A binder at this site must cover exposed proline, leucine and aromatic side chains while accommodating the acids and arginines around them. The target is an acyltransferase family protein from Pseudomonadota, and the binder is a nanobody. Nothing here is measured in a laboratory: structures and outcomes alike are computed predictions.

Target: MSRTVFENRWLRPPLVALSRVVLRLTGWRVEGVLSPEARRCVVIAAPHTSNWDFPYTVMGALVLGMHIRWLGKASLFRFPFGGTMRWLGGLAVQRDRGNRLVASSVAALQAAPGPLQLVIAPEGTRSRATQWKAGFHHIARGAGLPIQLSYLDWGQRRIGLGPLLMPGDDVEADIARIRAFYQPFQGRHAGQFDAGA

Starting nanobody: QVQLVESGGGLVQAGGSLRLSCAASGSISRFDFIGWYRQAPGKQRELVAAILVRDRTTYADSVKGRFTLSRDNAKNTVYLQMNSLKPEDTAVYYCNVLYLHDYWGQGTQVTVSS

Backbone model:
């Protein structure tokens, strides 16, 4: 695993301070505390309806003491921004390797020498999606790790940690339970987020 | 291990009020995700209200302005004050905590007559 801003003990404190200032000036508040059980976990990032979700996710992760990785399209990692995206926790993925992505994500979570939270947006895209992908559940189940729900609420300008859930055998039941948690939340583009069936 | 005990359900006329209580076996300040779900006959269980982190609460759209969720940490109890009740609010109401696993109460029946 390449080193990121989240593991840099010299740069993290001033970046946390800057993040708190930016969040305060933009009317955002960070909620929650990262529990010890979430030291290694899969994080659901929802609602995810805007490119503006990304900088707030990074600032929220810094403030919450998280060490995140996130999966991004390979195009985000091409010159000239590839190094910056990797430094911010990005991991490039190839579209052709869905099952290998699950297996490699499980291996990365199990092999990490320290804290690691793998952030996944379950809708698949920022457009309106009516079906949640189960990849996050397969990764968490395969790694034997909990799922940390998180929210970015544009309506109330809150970034926070929701419940922590151990994935069970019934994928559809777990997804339904998670979607029920997100039902009252709003994304930046209200109407593009669908937590219901 | 968490045990949840609900009370306060019953029969009430439309426009009336009820207050549900949920007493927890552990400190509810450790459980920032405690709240109420309801299930009407033939329908799926739905979120009514929940405490998120600290004292931030969230409400289903159908109950906003009518229901108020509160917590008493000294008594390890969460309250749901239900005002201006409608027949559509008739359901079994369940207290829930989600921390690694779901913990549910037995449920308390709320019936709103027209």
């Amino acid at each position: 695993m390449s080193r990121t801003v989240f593991e840099n003990r010299w740069l993290r404190p001033p970046l946390v301070a800057l993040s708190r200032v930016v969040l305060r000036l933009t009317g955002w508040r960070v909620e929650g505390v990262l529990s010890p059980e979430a030291r290694r976990c899969v994080v659901i990032a929802a609602p995810h309806t805007s490119n503006w979700d990304f900088p707030y996710t990074v600032m929220g992760a810094l403030v919450l003491g998280m060490h995140i990785r996130w999966l991004g399209k390979a195009s985000l990692f091409r010159f000239p921004f590839g190094g910056t995206m990797r430094w911010l926790g990005g991991l490039a993925v190839q579209r052709d390797r869905g099952n290998r992505l699950v297996a490699s994500s499980v291996a990365a979570l199990q092999a990490a020498p320290g804290p690691l939270q793998l952030v996944i947006a379950p809708e698949g895209t920022r457009s309106r999606a009516t079906q949640w992908k189960a990849g996050f559940h397969h990764i968490a189940r395969g790694a034997g790790l909990p799922i940390q729900l998180s929210y970015l609420d544009w309506g109330q300008r809150r970034i926070g940690l929701g419940p922590l859930l151990m994935p069970g055998d019934d994928v559809e039941a777990d997804i339904a339970r998670i979607r029920a948690f997100y039902q009252p939340f709003q994304g930046r583009h209200a109407g593009q987020f669908d937590a219901g069936a | 291990q968490v045990q949840l005990v609900e009370s306060g359900g019953g029969l009430v006329q439309a426009g009336g009020s009820l207050r549900l209580s949920c007493a927890a076996s552990g400190s509810i300040s450790r459980f920032d995700f405690i709240g109420w779900y309801r299930q009407a006959p033939g329908k799926q269980r739905e979120l009514v209200a929940a405490i998120l982190v600290r004292d931030r609460t969230t409400y289903a759209d159908s109950v906003k302005g009518r229901f108020t969720l509160s917590r008493d940490n000294a008594k390890n109890t969460v309250y749901l004050q239900m005002n201006s009740l409608k027949p559509e609010d008739t359901a079994v109401y369940y207290c829930n905590v989600l921390y690694l696993h779901d913990y549910w109460g037995q449920g308390t029946q709320v019936t709103v007559s027209s």

Numbering is sequential along each chain, not by an antibody scheme. Residues above 114 are the target's, and lower numbers are the binder's unless marked otherwise. Each variant is built on and compared with the template, the best design so far.

Problem: T58 in CDR2 rests on P184, and Y99 in CDR3 hydrogen-bonds to target E37. What do T58→I and Y99→G do?

Solution: Little change is expected, and the template stays. In a shifted pose, I58 meets A180 and P184 while G99 makes little contact. Gains and losses may cancel.

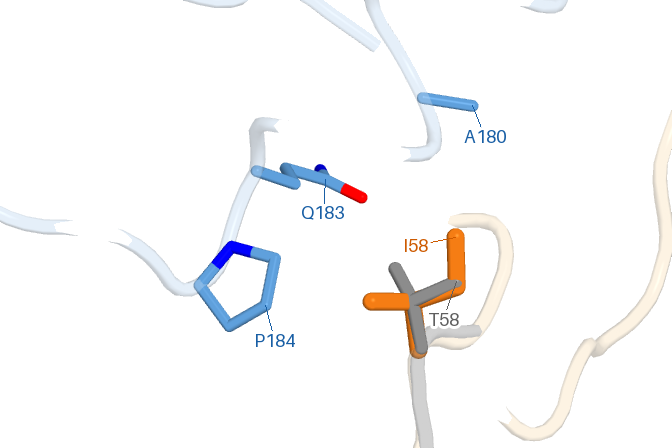
T58→I near target A180, Q183 and P184, with the old binder laid onto the new pose, the old side chain gray, the new orange and target residues blue. Here and below, any dashes link polar atoms that lie close in one sampled model; the description keeps to bonds found in a majority of the models.

Problem: In CDR3, L100 contacts target E37 and pairs its backbone with L164 and M166, while D102 salt-bridges R177. What follows from L100→I and D102→F?

Solution: They are expected to hurt greatly. No reliable pose emerges, so blaming the removal of R177's acidic partner is only an inference.

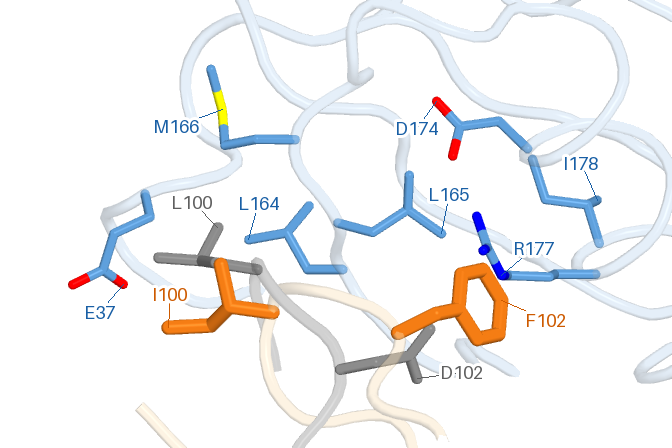
L100→I and D102→F with target E37, L164, M166 and R177.

Problem: F33 in CDR1 lies against P163, N96 in CDR3 hydrogen-bonds to R177, and L100 runs along L164 and M166. How do F33→M, N96→Y and L100→R fare?

Solution: This variant is expected to hurt badly, and it cannot be placed with confidence. Tyrosine might crowd R177, but no substitution is isolated.

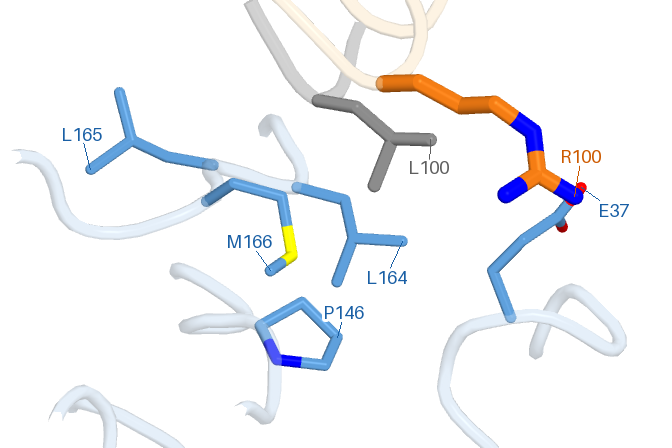
L100→R laid onto the earlier pose, near target E37, L164 and M166.

Problem: N96 and D102 both make polar contacts with R177. What about N96→W with D102→A?

Solution: The pair is expected to hurt severely. The pose is uncertain, plausibly because a bulky ring and a methyl group cannot replace the oxygens that engage arginine.

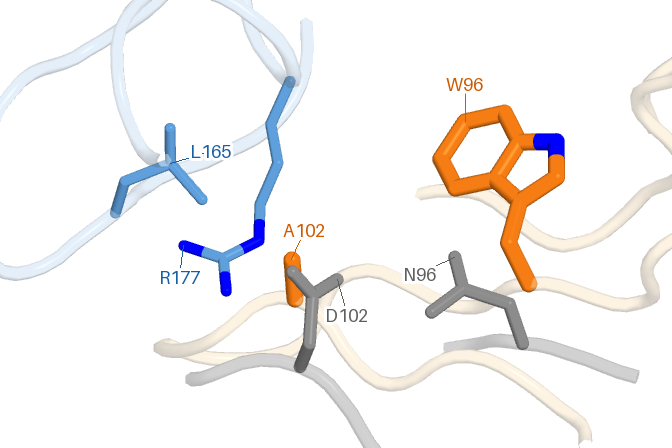
N96→W and D102→A beside target L165 and R177.

Problem: In CDR2, L52 touches Y151 and F181. R56 salt-bridges target E31 and D153, hydrogen-bonds to Q156 and lies against R158. What do L52→V and R56→K do?

Solution: They are expected to help, and this variant becomes the template. V52 keeps F181, while K56 keeps D153 and reaches P184 and F185, although near positive R188. V53 gains F181 and F185, so smaller side chains may let the loop settle against the helix.

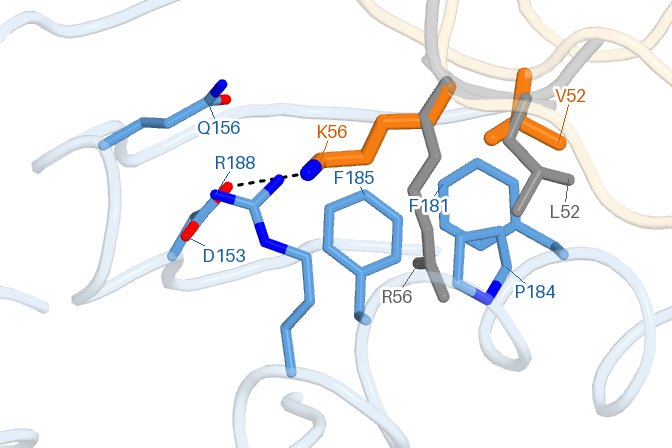
L52→V and R56→K near target D153, F181, P184 and F185, with the old binder laid onto the new pose.

Problem: D32 in CDR1 sits on G162 and P163, and N96 now only grazes R177. How do D32→Q and N96→D fare?

Solution: Together they are expected to hurt. Q32 hydrogen-bonds to the L161 backbone and D96 salt-bridges R177, but framework Y37 loses its hold on that arginine. The new bonds may not repay that loss.

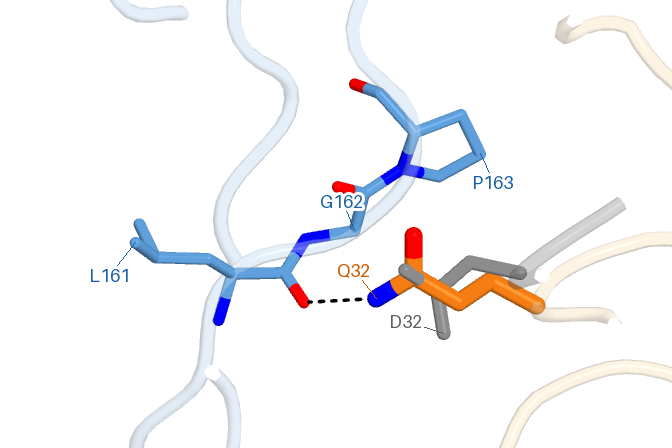
D32→Q beside target L161, G162 and P163.

Problem: D32 covers G162 and P163, F33 touches P163, R177 and F181, and Y99 now just brushes L164. What comes of D32→P, F33→M and Y99→D?

Solution: The trio is expected to help and is carried forward. P32 keeps both contacts, M33 retains P163 and F181, and D99 scarcely meets L164. The contacts do not explain the gain, though proline may stiffen CDR1 over this uncharged patch.

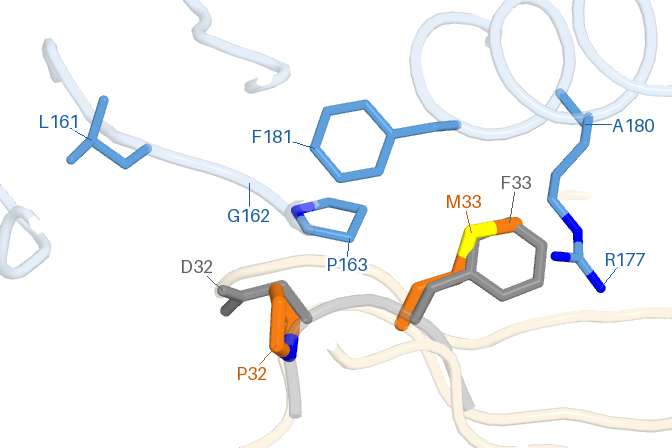
D32→P and F33→M with target G162, P163 and F181.

Problem: V53 in CDR2 nestles among Y151, F181 and F185, while L100 touches target E37 and pairs with the L164 and M166 backbone. What do V53→A and L100→I bring?

Solution: They are expected to help, and both enter the template. A53 keeps Y151 and F185, and its backbone hydrogen-bonds to R158. I100 lies against target S35 and E37, giving up its backbone pairing. D55 now salt-bridges R158 and N96 bonds to R177, so better engagement of these arginines may explain the gain.

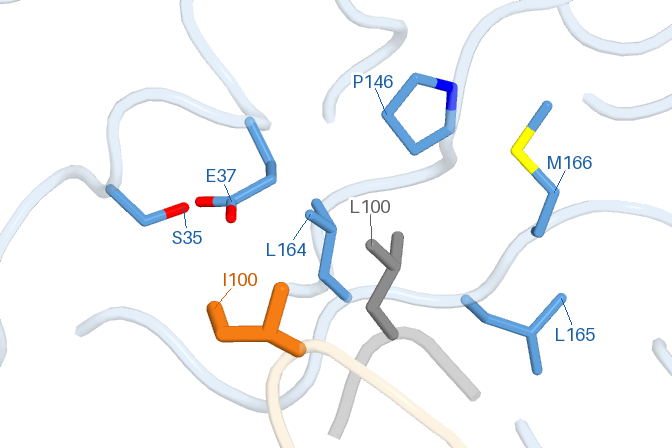
L100→I with target S35, E37, L164 and M166.

Problem: D99 now pairs its backbone with L164, and D102 salt-bridges R177. What happens with D99→K and D102→T?

Solution: This is expected to hurt. K99 preserves the backbone bond, but T102 hardly reaches R177, and Y37 and N96 lose their bonds to it. The acid at 102 probably organizes this cluster.

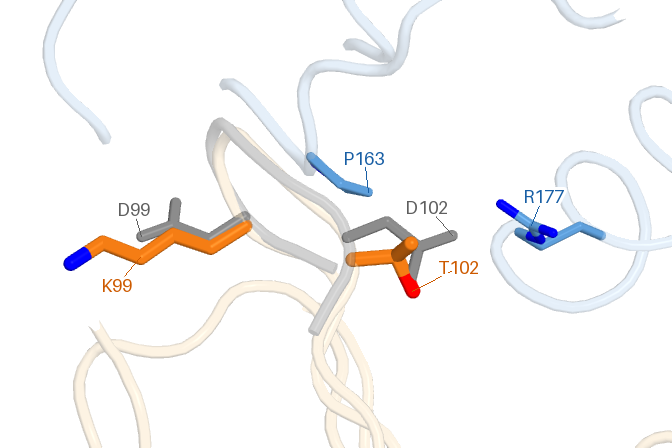
D99→K and D102→T near target P163 and R177.

Problem: K56 engages D153, Q156, P184 and F185. In CDR3, L98 touches P163 and R177, and I100 touches target S35 and E37. How do K56→R, L98→Y and I100→L fare?

Solution: The combination is expected to hurt. R56 keeps those partners, Y98 adds L165, and L100 regains L164 and M166. However, the A53–R158, N96–R177 and D99–L164 hydrogen bonds disappear, perhaps because the ring at 98 displaces the loops.

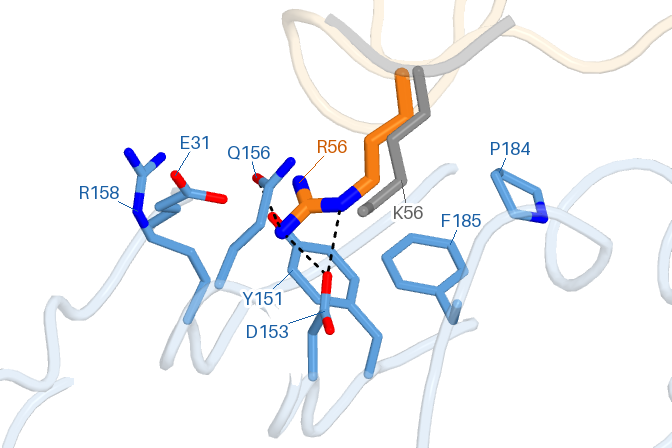
K56→R among target D153, Q156, R158 and F185.

Problem: V52 rests on F181 and P184, while R54 skims target E31 and R158. What do V52→I and R54→S do?

Solution: They are expected to hurt greatly. I52 adds F185 and S54 hydrogen-bonds to target E31, but A53 and D55 lose their bonds to R158, and K56 its bond to Q156. Extra bulk at 52 may lever CDR2 out of position.

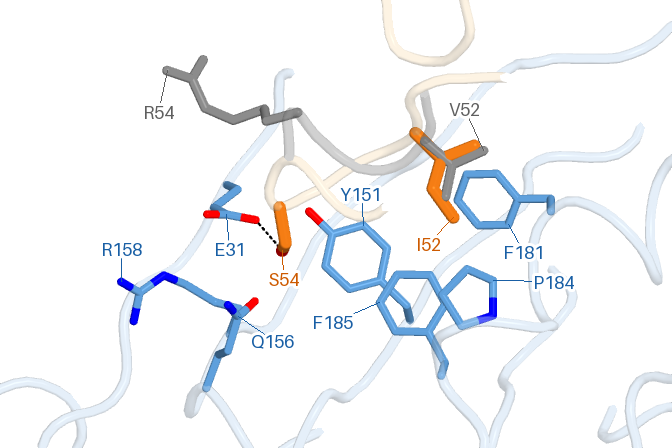
V52→I and R54→S with target E31, R158, F181 and F185.

Problem: K56 salt-bridges D153 and hydrogen-bonds to Q156, and Y59 in CDR2 grazes Q183. What about K56→R with Y59→W?

Solution: The expected effect is neutral, so the template stands. R56 keeps the salt bridge, and W59 bonds to Q183 through its backbone. Either positive residue seems acceptable at 56.

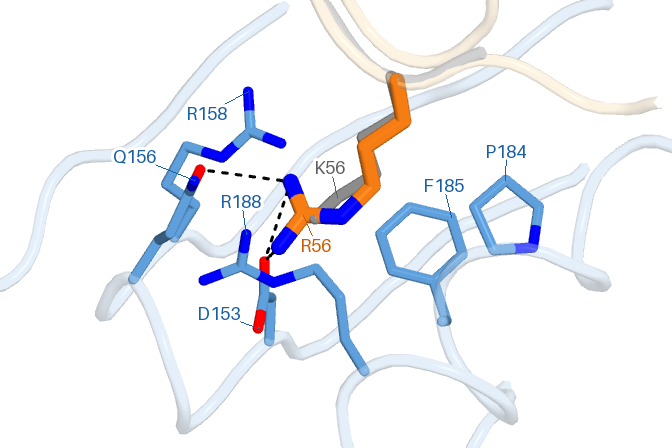
K56→R near target D153, Q156, R158 and R188.

Problem: M33 touches F181, while R54 only brushes target E31 and R158, as Y59 does Q183. What follows from M33→S, R54→G and Y59→E?

Solution: No real difference is expected, and none is kept. S33 and G54 make little or no contact, and the E59 backbone bonds to Q183. Binder F31 meets target E31 and G32, possibly offsetting P32's departure from G162 and P163.

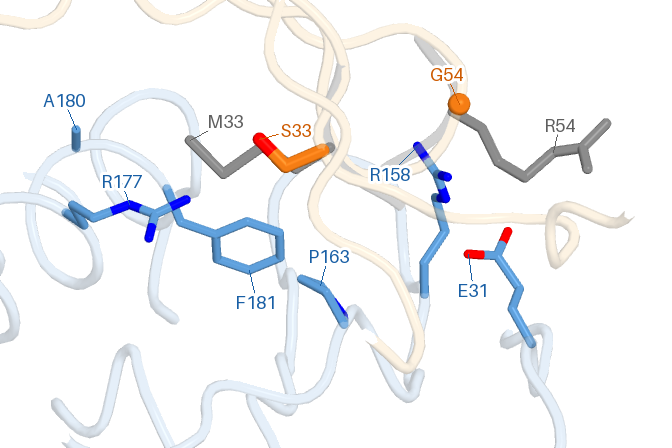
M33→S and R54→G with target E31, R158, P163 and F181.

Problem: P32 covers G162 and P163, V52 contacts F181 and P184, and T57 in CDR2 skims P184. How do P32→E, V52→A and T57→N fare?

Solution: They are expected to hurt. E32 scarcely reaches P163, A52 keeps only F181, and N57 has no stable contact. Thinner nonpolar packing is a likely cause.

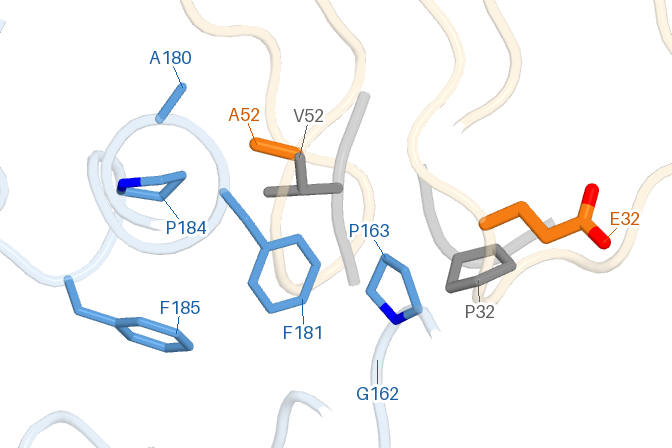
P32→E and V52→A with target G162, P163, F181 and P184.

Problem: D55 salt-bridges R158, T57 grazes P184, and L98 lies against P163 and R177. What do D55→P, T57→L and L98→F do?

Solution: This set is expected to hurt. F98 adds L165 and L57 stays peripheral, but P55 cannot form the salt bridge, and the A53–R158 and K56–Q156 bonds vanish. The added packing probably fails to offset these polar losses.

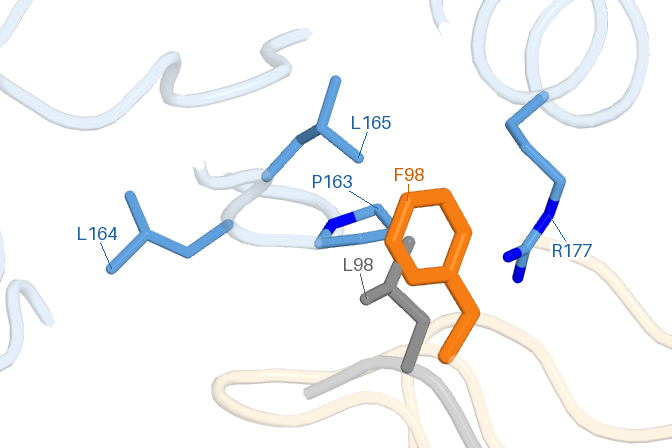
L98→F beside target P163, L165 and R177.

The best design overall, predicted to be far better than the start, carries D32→P, F33→M, L52→V, V53→A, R56→K, Y99→D and L100→I.

Final nanobody: QVQLVESGGGLVQAGGSLRLSCAASGSISRFPMIGWYRQAPGKQRELVAAIVARDKTTYADSVKGRFTLSRDNAKNTVYLQMNSLKPEDTAVYYCNVLDIHDYWGQGTQVTVSS

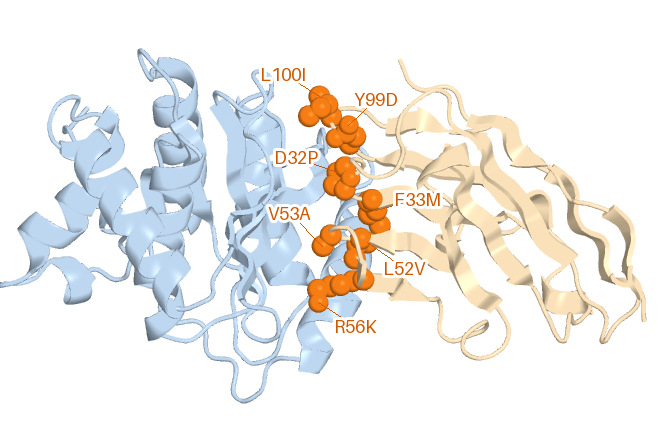
The final complex, with the target pale blue, the binder pale orange and side chains that differ from the start as orange spheres.

Because substitutions come in groups, preferences at single positions remain inferences. The predictions favor polar partners for two target arginines: Y37, N96 and an acidic D102 around R177, and D55 with the A53 backbone at R158. They also favor a positive residue at 56 facing D153.

For packing, they favor compact side chains: valine at 52 on F181 and P184, alanine at 53 on Y151 and F185, proline at 32 and leucine at 98 over P163, and isoleucine at 100 by target S35 and E37. Position 99 contributes through its backbone, while 33, 54 and 59 appear tolerant. The predictions disfavor removing the acid at 55 or 102, replacing N96, resizing V52, putting glutamine or glutamate at 32, and placing an aromatic ring at 98.